# Designing a minibinder for a Caldivirga endonuclease domain

The target is a tRNA intron endonuclease catalytic domain-containing protein from Caldivirga, possibly just one domain of it. Its binding site centers on an exposed strand, flanked by helices and loops.

Target sequence: MRSMKILRVKDAGGFYAVEDEASRLLLSDKRFINPDEIDPIELAYLIYMGDFKVYINGKPVSIIDVLRSGDLEKFMVYLDLRNRGLYVKSVRDGKIDMLVWDKKKNALSSNPQYVVKILDEGRGIRTTELLELTDYAEKNRMKLVLALLSSEGTLTYYRAFTIEPGQRDAGWLRVRGGGESKGS

Starting binder: RITIIITIINPDNFPEPDEDSLFEFDVDELLADDDDDDERTLTVTVEDPDGNVTTHTARLVRGVIIPPRTRQ

A model of the two together, with the target as the first chain:
């Protein structure tokens, strides 16, 4: 837009960190991005929203300069979740892709409510990996969301969870919808 | 016996599930099917309150669950 804020970051070997106090202050009101550990996808998001002109090590950059190879699908899912008003943290641990906070519970001190795994179109997910993810989500009091981005750009989200035999008859269908669990 | 439930999230009301679009998988059967070369089709049909019918198809190939795509 007419008046863009300048954000200066340095390359910290796989993530970015704000370079000066002015840049730190610009992000201090953004509870969704850690100024000392900015993921490439998060930096691309800041450029995409049009509020910031970003410099990495003193050089101006665009979205294509920031995204790593293979980040496009992850970036598109990230953008979609942000556009829905959710807080999203990009994760690169090899098991999960994102942590998501409900807008109503949006506080730095709260646990994320959702964990997101992005599926490759047509390749699916191994049953053992799916079980590990559902177990991970349950143990951390999170709900597992699977995201599939089609080659046509259509994004579909799935909830995945396990149930024990008795839960089928207790209205579990309504409970599987995330924040409406009555058992807590 | 533990069951995995997969359901499509309503795109207009994330993260609420579409209660009529679900796939149920018996974990023991899924894990036992690891070496099966045959593709199985897991289909659910959803009718909304207006009478519109949508079919969602997931596939299982050698212990890999391929979730259904949205529409065609």
């Amino acid at each position: 837009m007419r008046s863009m804020k300048i954000l200066r970051v340095k390359d910290a070997g796989g993530f970015y960190a704000v370079e000066d106090e002015a840049s730190r202050l610009l992000l201090s009101d953004k509870r969704f991005i850690n100024p000392d550990e900015i993921d490439p996808i998060e930096l691309a998001y800041l450029i995409y929203m049009g509020d910031f002109k970003v410099y990495i090590n003193g050089k101006p950059v665009s979205i294509i300069d920031v995204l790593r190879s293979g980040d496009l699908e992850k970036f598109m899912v990230y953008l979609d979740l942000r556009n829905r008003g959710l807080y999203v943290k990009s994760v690169r641990d090899g098991k999960i892709d994102m942590l998501v906070w409900d807008k109503k519970k949006n506080a730095l001190s709260s646990n994320p409510q959702y964990v997101v795994k992005i599926l490759d179109e047509g390749r699916g997910i191994r049953t053992t990996e799916l079980l590990e993810l559902t177990d991970y989500a349950e143990k951390n009091r999170m709900k597992l969301v699977l995201a599939l981005l089609s080659s046509e750009g259509t994004l579909t989200y799935y909830r995945a969870f396990t149930i024990e035999p008795g839960q089928r008859d207790a209205g579990w269908l309504r409970v599987r919808g995330g924040g409406e669990s009555k058992g807590s | 016996r533990i069951t995995i439930i997969i359901t499509i999230i309503n795109p207009d009301n994330f993260p609420e599930p579409d209660e009529d679009s679900l796939f149920e998988f018996d974990v023991d059967e899924l894990l036992a099917d690891d070496d099966d070369d045959d593709e199985r089709t897991l289909t659910v049909t959803v009718e909304d309150p207006d009478g519109n019918v949508t079919t969602h198809t997931a596939r299982l190939v050698r212990g890999v669950i391929i979730p259904p795509r949205t529409r065609q």

The binder has 72 residues, so any higher residue number belongs to the target. Its first strand pairs with target Y157 to I163. All structures and binding effects here are computed estimates that experiments would need to confirm.

Each candidate is made from the working design, the best so far, and compared with it.

## The first strand and its surroundings

We begin with I2M, near the binder's N-terminus, where isoleucine packs against target T162. According to the prediction, the binder is no better or worse at holding the target, so the starting design stays. Methionine also rests on T162, suggesting that either hydrophobic side chain serves.

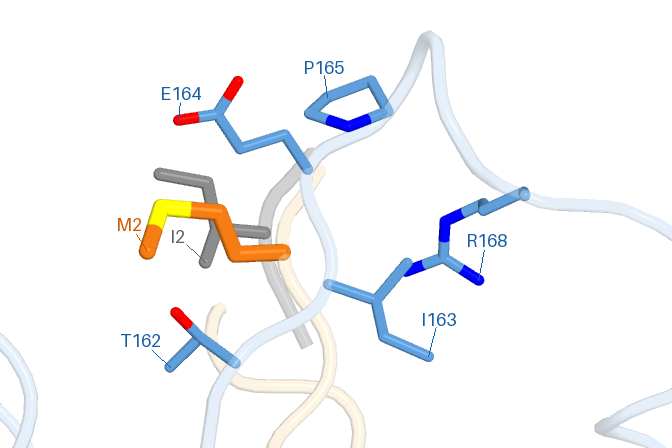
I2M near target T162 and E164, with the old side chain gray, the new one orange and target residues blue. Dashes in these pictures mark polar contacts in a single prediction; a bond that most other predictions lack is treated as absent in the text.

E16Q and R59Q remove charges from a binder loop and the fourth strand, at positions with no lasting target contact. Should they be adopted, the target is expected to be held more weakly. No reliable bound arrangement emerges, and the original contacts do not explain why.

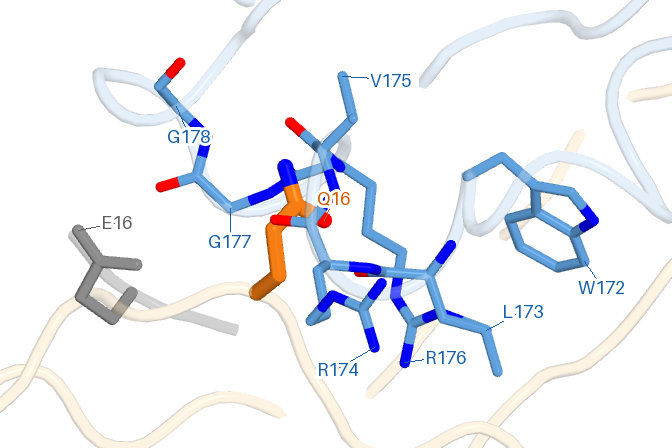
E16Q laid onto the earlier design's pose, near target W172 to G178.

The next candidate combines I9L and E24D. Binder I9, just past the first strand, packs against target V145, Y157, Y158 and R159, while E24 forms a salt bridge with R168. This variant is the weaker predicted binder, with no trustworthy placement on the target. Leucine branches differently and aspartate has less reach, so either could be responsible.

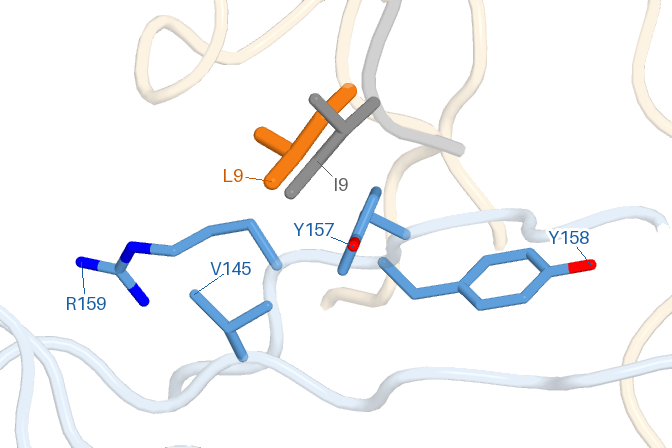
I9L beside target V145, Y157, Y158 and R159.

I9M changes that same isoleucine alone, whose backbone also hydrogen-bonds to target Y157. If it is introduced, binding is predicted to weaken, and the complex again becomes uncertain. Both leucine and methionine lack isoleucine's beta branch, which may support the packing and extended backbone here.

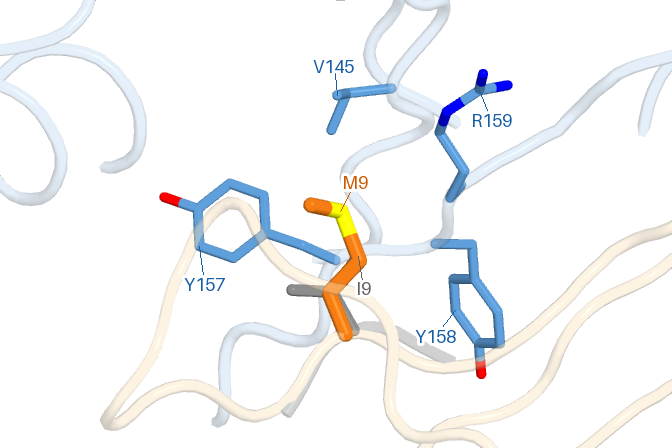
I9M beside target V145, Y157, Y158 and R159.

Next come P11E and L30F. The backbone of binder loop residue P11 hydrogen-bonds to target R84, and L30, on the binder's helix, leans on T127. Once both are made, the modelled interaction is undermined and the binder's position is unclear. Glutamate may loosen the loop, or phenylalanine may crowd the helix contact.

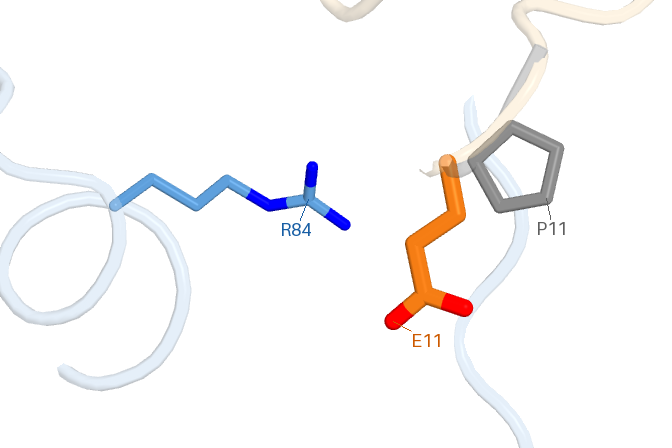
P11E near target R84.

I4T and F14L alter two hydrophobic contacts. Binder I4 meets target L130 and L131, while F14 sits among L81, R84, L86, V145 and Y157. The prediction is that the binder becomes worse at holding the target, and no convincing complex forms. Either a polar threonine against leucines or the loss of the aromatic ring could account for it.

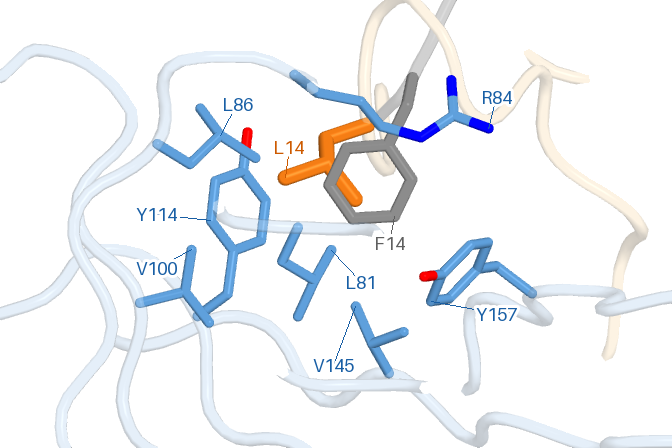
F14L among target L81, R84, L86, V145 and Y157.

T7V comes with L31A. Binder T7 pairs through its backbone with target R159, and helix residue L31 packs on L131. With both adopted, the computed hold is weaker and the docking unreliable. Alanine probably covers L131 poorly, though the lost threonine hydroxyl may matter too. None of these weaker candidates is carried forward.

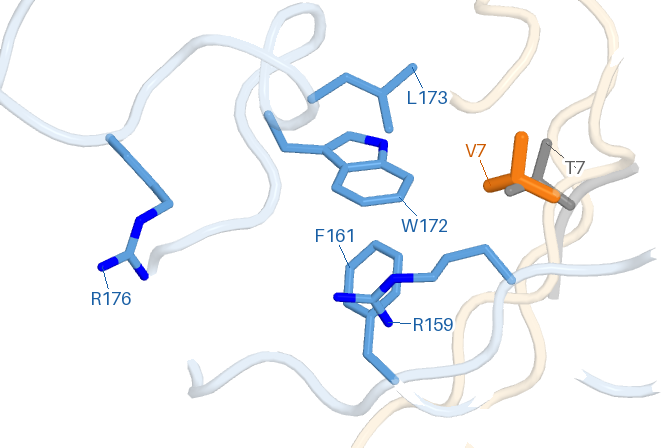
T7V near target R159, F161 and L173.

## The binder's two ends

R62K and I66Q lie toward the binder's C-terminus, where R62 only grazes target R126 and I66 brushes G124. The variant is predicted to bind neither more strongly nor more weakly, and is set aside. K62 finds no regular partner, while Q66 hydrogen-bonds to the backbone of G122 and R123. Those bonds may merely replace bonds to water.

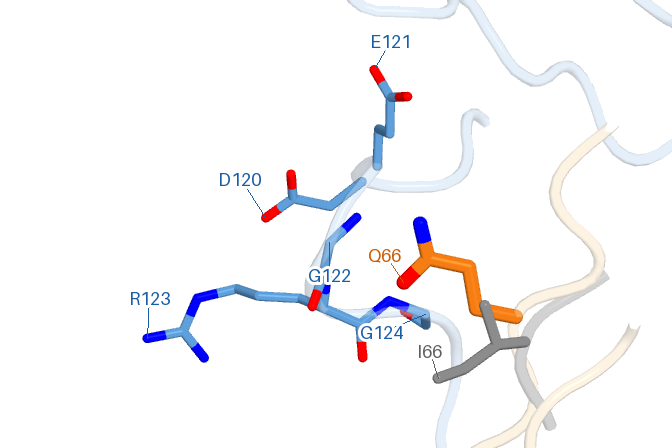
I66Q beside the target loop from D120 to G124.

I2R revisits the isoleucine on target T162, together with T43S at a third-strand position with no persistent contact. If both are introduced, predicted binding improves, and this becomes the working design. R2 packs against E164, while S43 skims R176 to G179. A positive side chain near acidic E164 and D135 is a plausible reason, although the pairing prevents assigning credit.

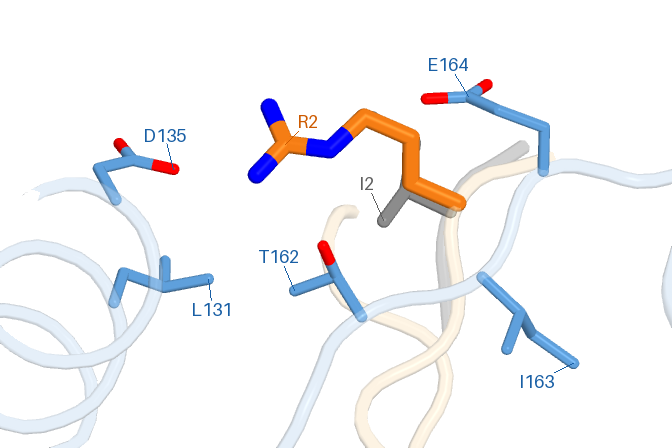
I2R near target D135, T162 and E164.

P68K replaces a proline in the binder's fifth strand that packs on target Y158 and hydrogen-bonds to it through the backbone. Once it is made, the predicted interaction is greatly strengthened, and the substitution is kept.

K68 itself makes only glancing contact with E121 and L148. The gains appear elsewhere: binder L22 packs on Y158, H56 hydrogen-bonds to it, and I6 packs on A160. Removing the rigid proline seems to let the binder settle differently around the tyrosine.

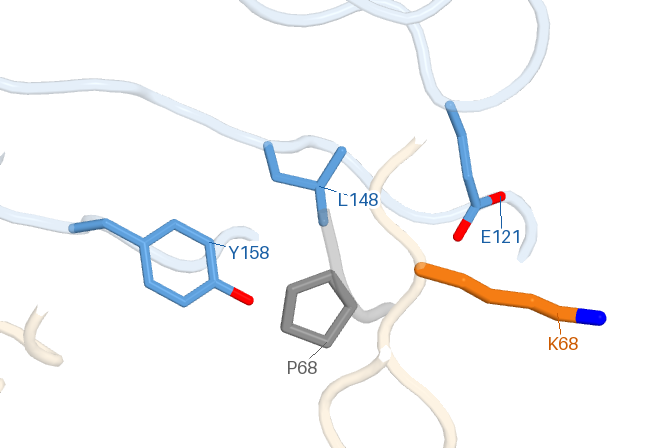
P68K near target E121, L148 and Y158.

## Loops and the edges of the interface

P11S and I66V change the binder proline whose backbone bonds to target R84 and the isoleucine that brushes E121 to G124. According to the prediction, the hold is about the same, so the working design stands. S11 preserves the backbone bond, showing that it does not require proline, and V66 stays just as peripheral.

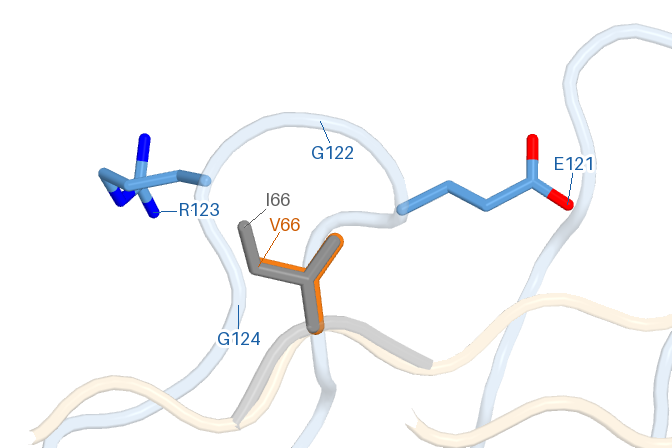
I66V beside target E121 to G124.

E39D and V46F affect a binder loop and the third strand, where neither residue regularly meets the target. Should they be adopted, the expected hold is weaker, and they are dropped. D39 just reaches G183, and F46 stays off the interface. Binder I66 gains packing on G124 while I6 loses A160, hinting at an indirect shift without establishing a cause.

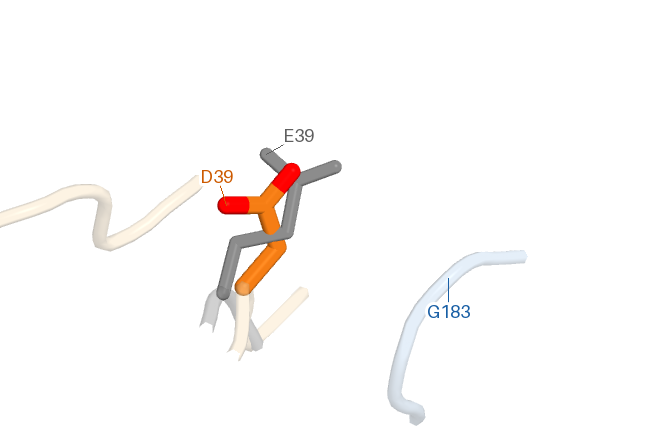
E39D near target G183.

R1G removes a binder side chain that lightly touches target I163, E164 and P165, while S43T restores threonine at a position now out of steady contact. This variant is the weaker binder in the model and is discarded. G1 only grazes P165. Binder I66 and P67 find new contacts, but I6 loses its packing on A160, H56 on Y158 and P67 on L148. Either substitution might cause this rearrangement.

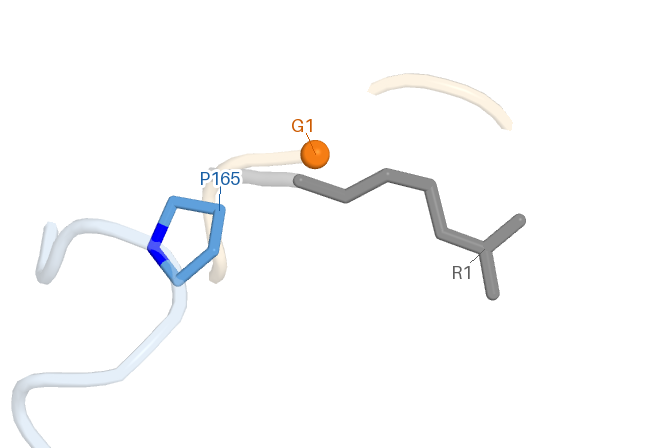
R1G near target P165.

I5V and P15A trim two binder residues: I5 lies against target F161 and I163, and P15 against Y114. If they are introduced, computed binding stays about the same, and the working design is retained. V5 keeps its strand pairing and packing and also meets L173, while A15 makes only faint contacts. Gains such as a salt bridge from binder D12 to R84 may offset losses such as F14's packing on R84.

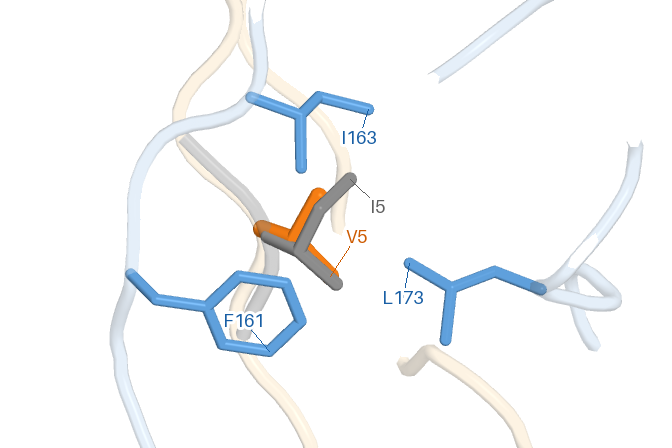
I5V against target F161, I163 and L173.

## The helix and the phenylalanine patch

E29D and D34E shorten one acidic side chain and lengthen another on the binder's helix, where neither has a steady target partner. Once both are made, the modelled interaction is strengthened, and both are carried forward. D29 stays unengaged, but E34 forms a salt bridge with R126. Binder S21 also gains a backbone bond to R176, while R69 loses packing on T154. Glutamate's extra reach is a likely contributor, though it is not tested alone.

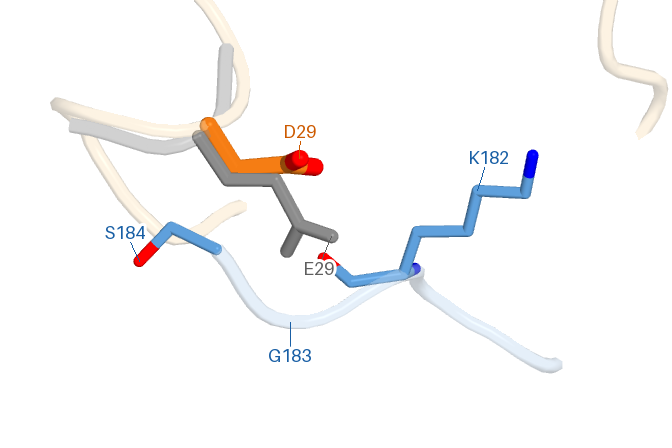
E29D near target K182, G183 and S184.

I8F and F14M change binder I8, which packs on target Y158, and F14, now against L81, R84, L86 and Y157. The prediction makes the binder worse at holding the target, so neither is kept. F8 packs on T156 instead. M14 retains L86 and engages Y114, but gives up the other packing partners. Both side chains leave their original seats, so either could explain the loss.

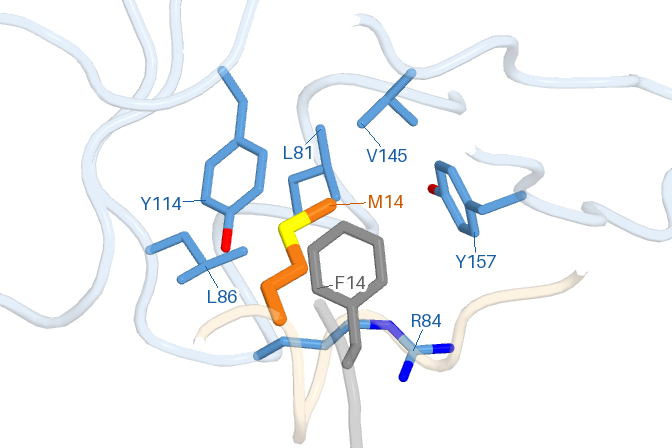
F14M among target L81, R84, L86, Y114 and Y157.

## What this target wants from a binder

The best design carries I2R, E29D, D34E, T43S and P68K. It is predicted to bind far better than the start, with a confidently modelled interface.

Final binder: RRTIIITIINPDNFPEPDEDSLFEFDVDDLLADEDDDDERTLSVTVEDPDGNVTTHTARLVRGVIIPKRTRQ

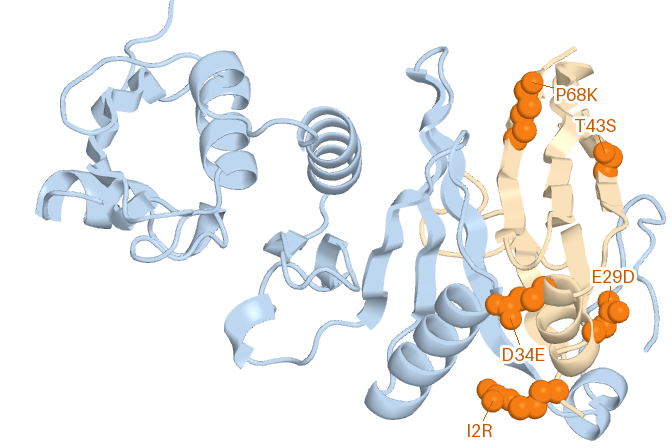
The final complex, with the target pale blue, the binder pale orange and side chains that differ from the start as orange spheres.

The predictions favor a binder strand whose positions 3, 5, 7 and 9 pair with target I163, F161, R159 and Y157. Position 9 prefers isoleucine, while valine appears tolerated at 5. They also favor keeping hydrophobic I4, V27 and L31 against the target's L130 and L131 patch, and aromatic F14 against L81, L86 and Y157, although the evidence on side chains here comes only from paired substitutions and contacts.

Around target Y158, the favored arrangement has binder I6, I8, L22 and H56 in contact, with lysine rather than proline at 68. At the rim, the predictions favor complementary charges with enough reach: binder R2 for D135 and E164, E24 for R168, and E34 for R126.

They argue against methionine at 9, and suggest caution in shrinking the hydrophobic anchors. Positions off the interface deserve care too, since changing them can also weaken predicted binding.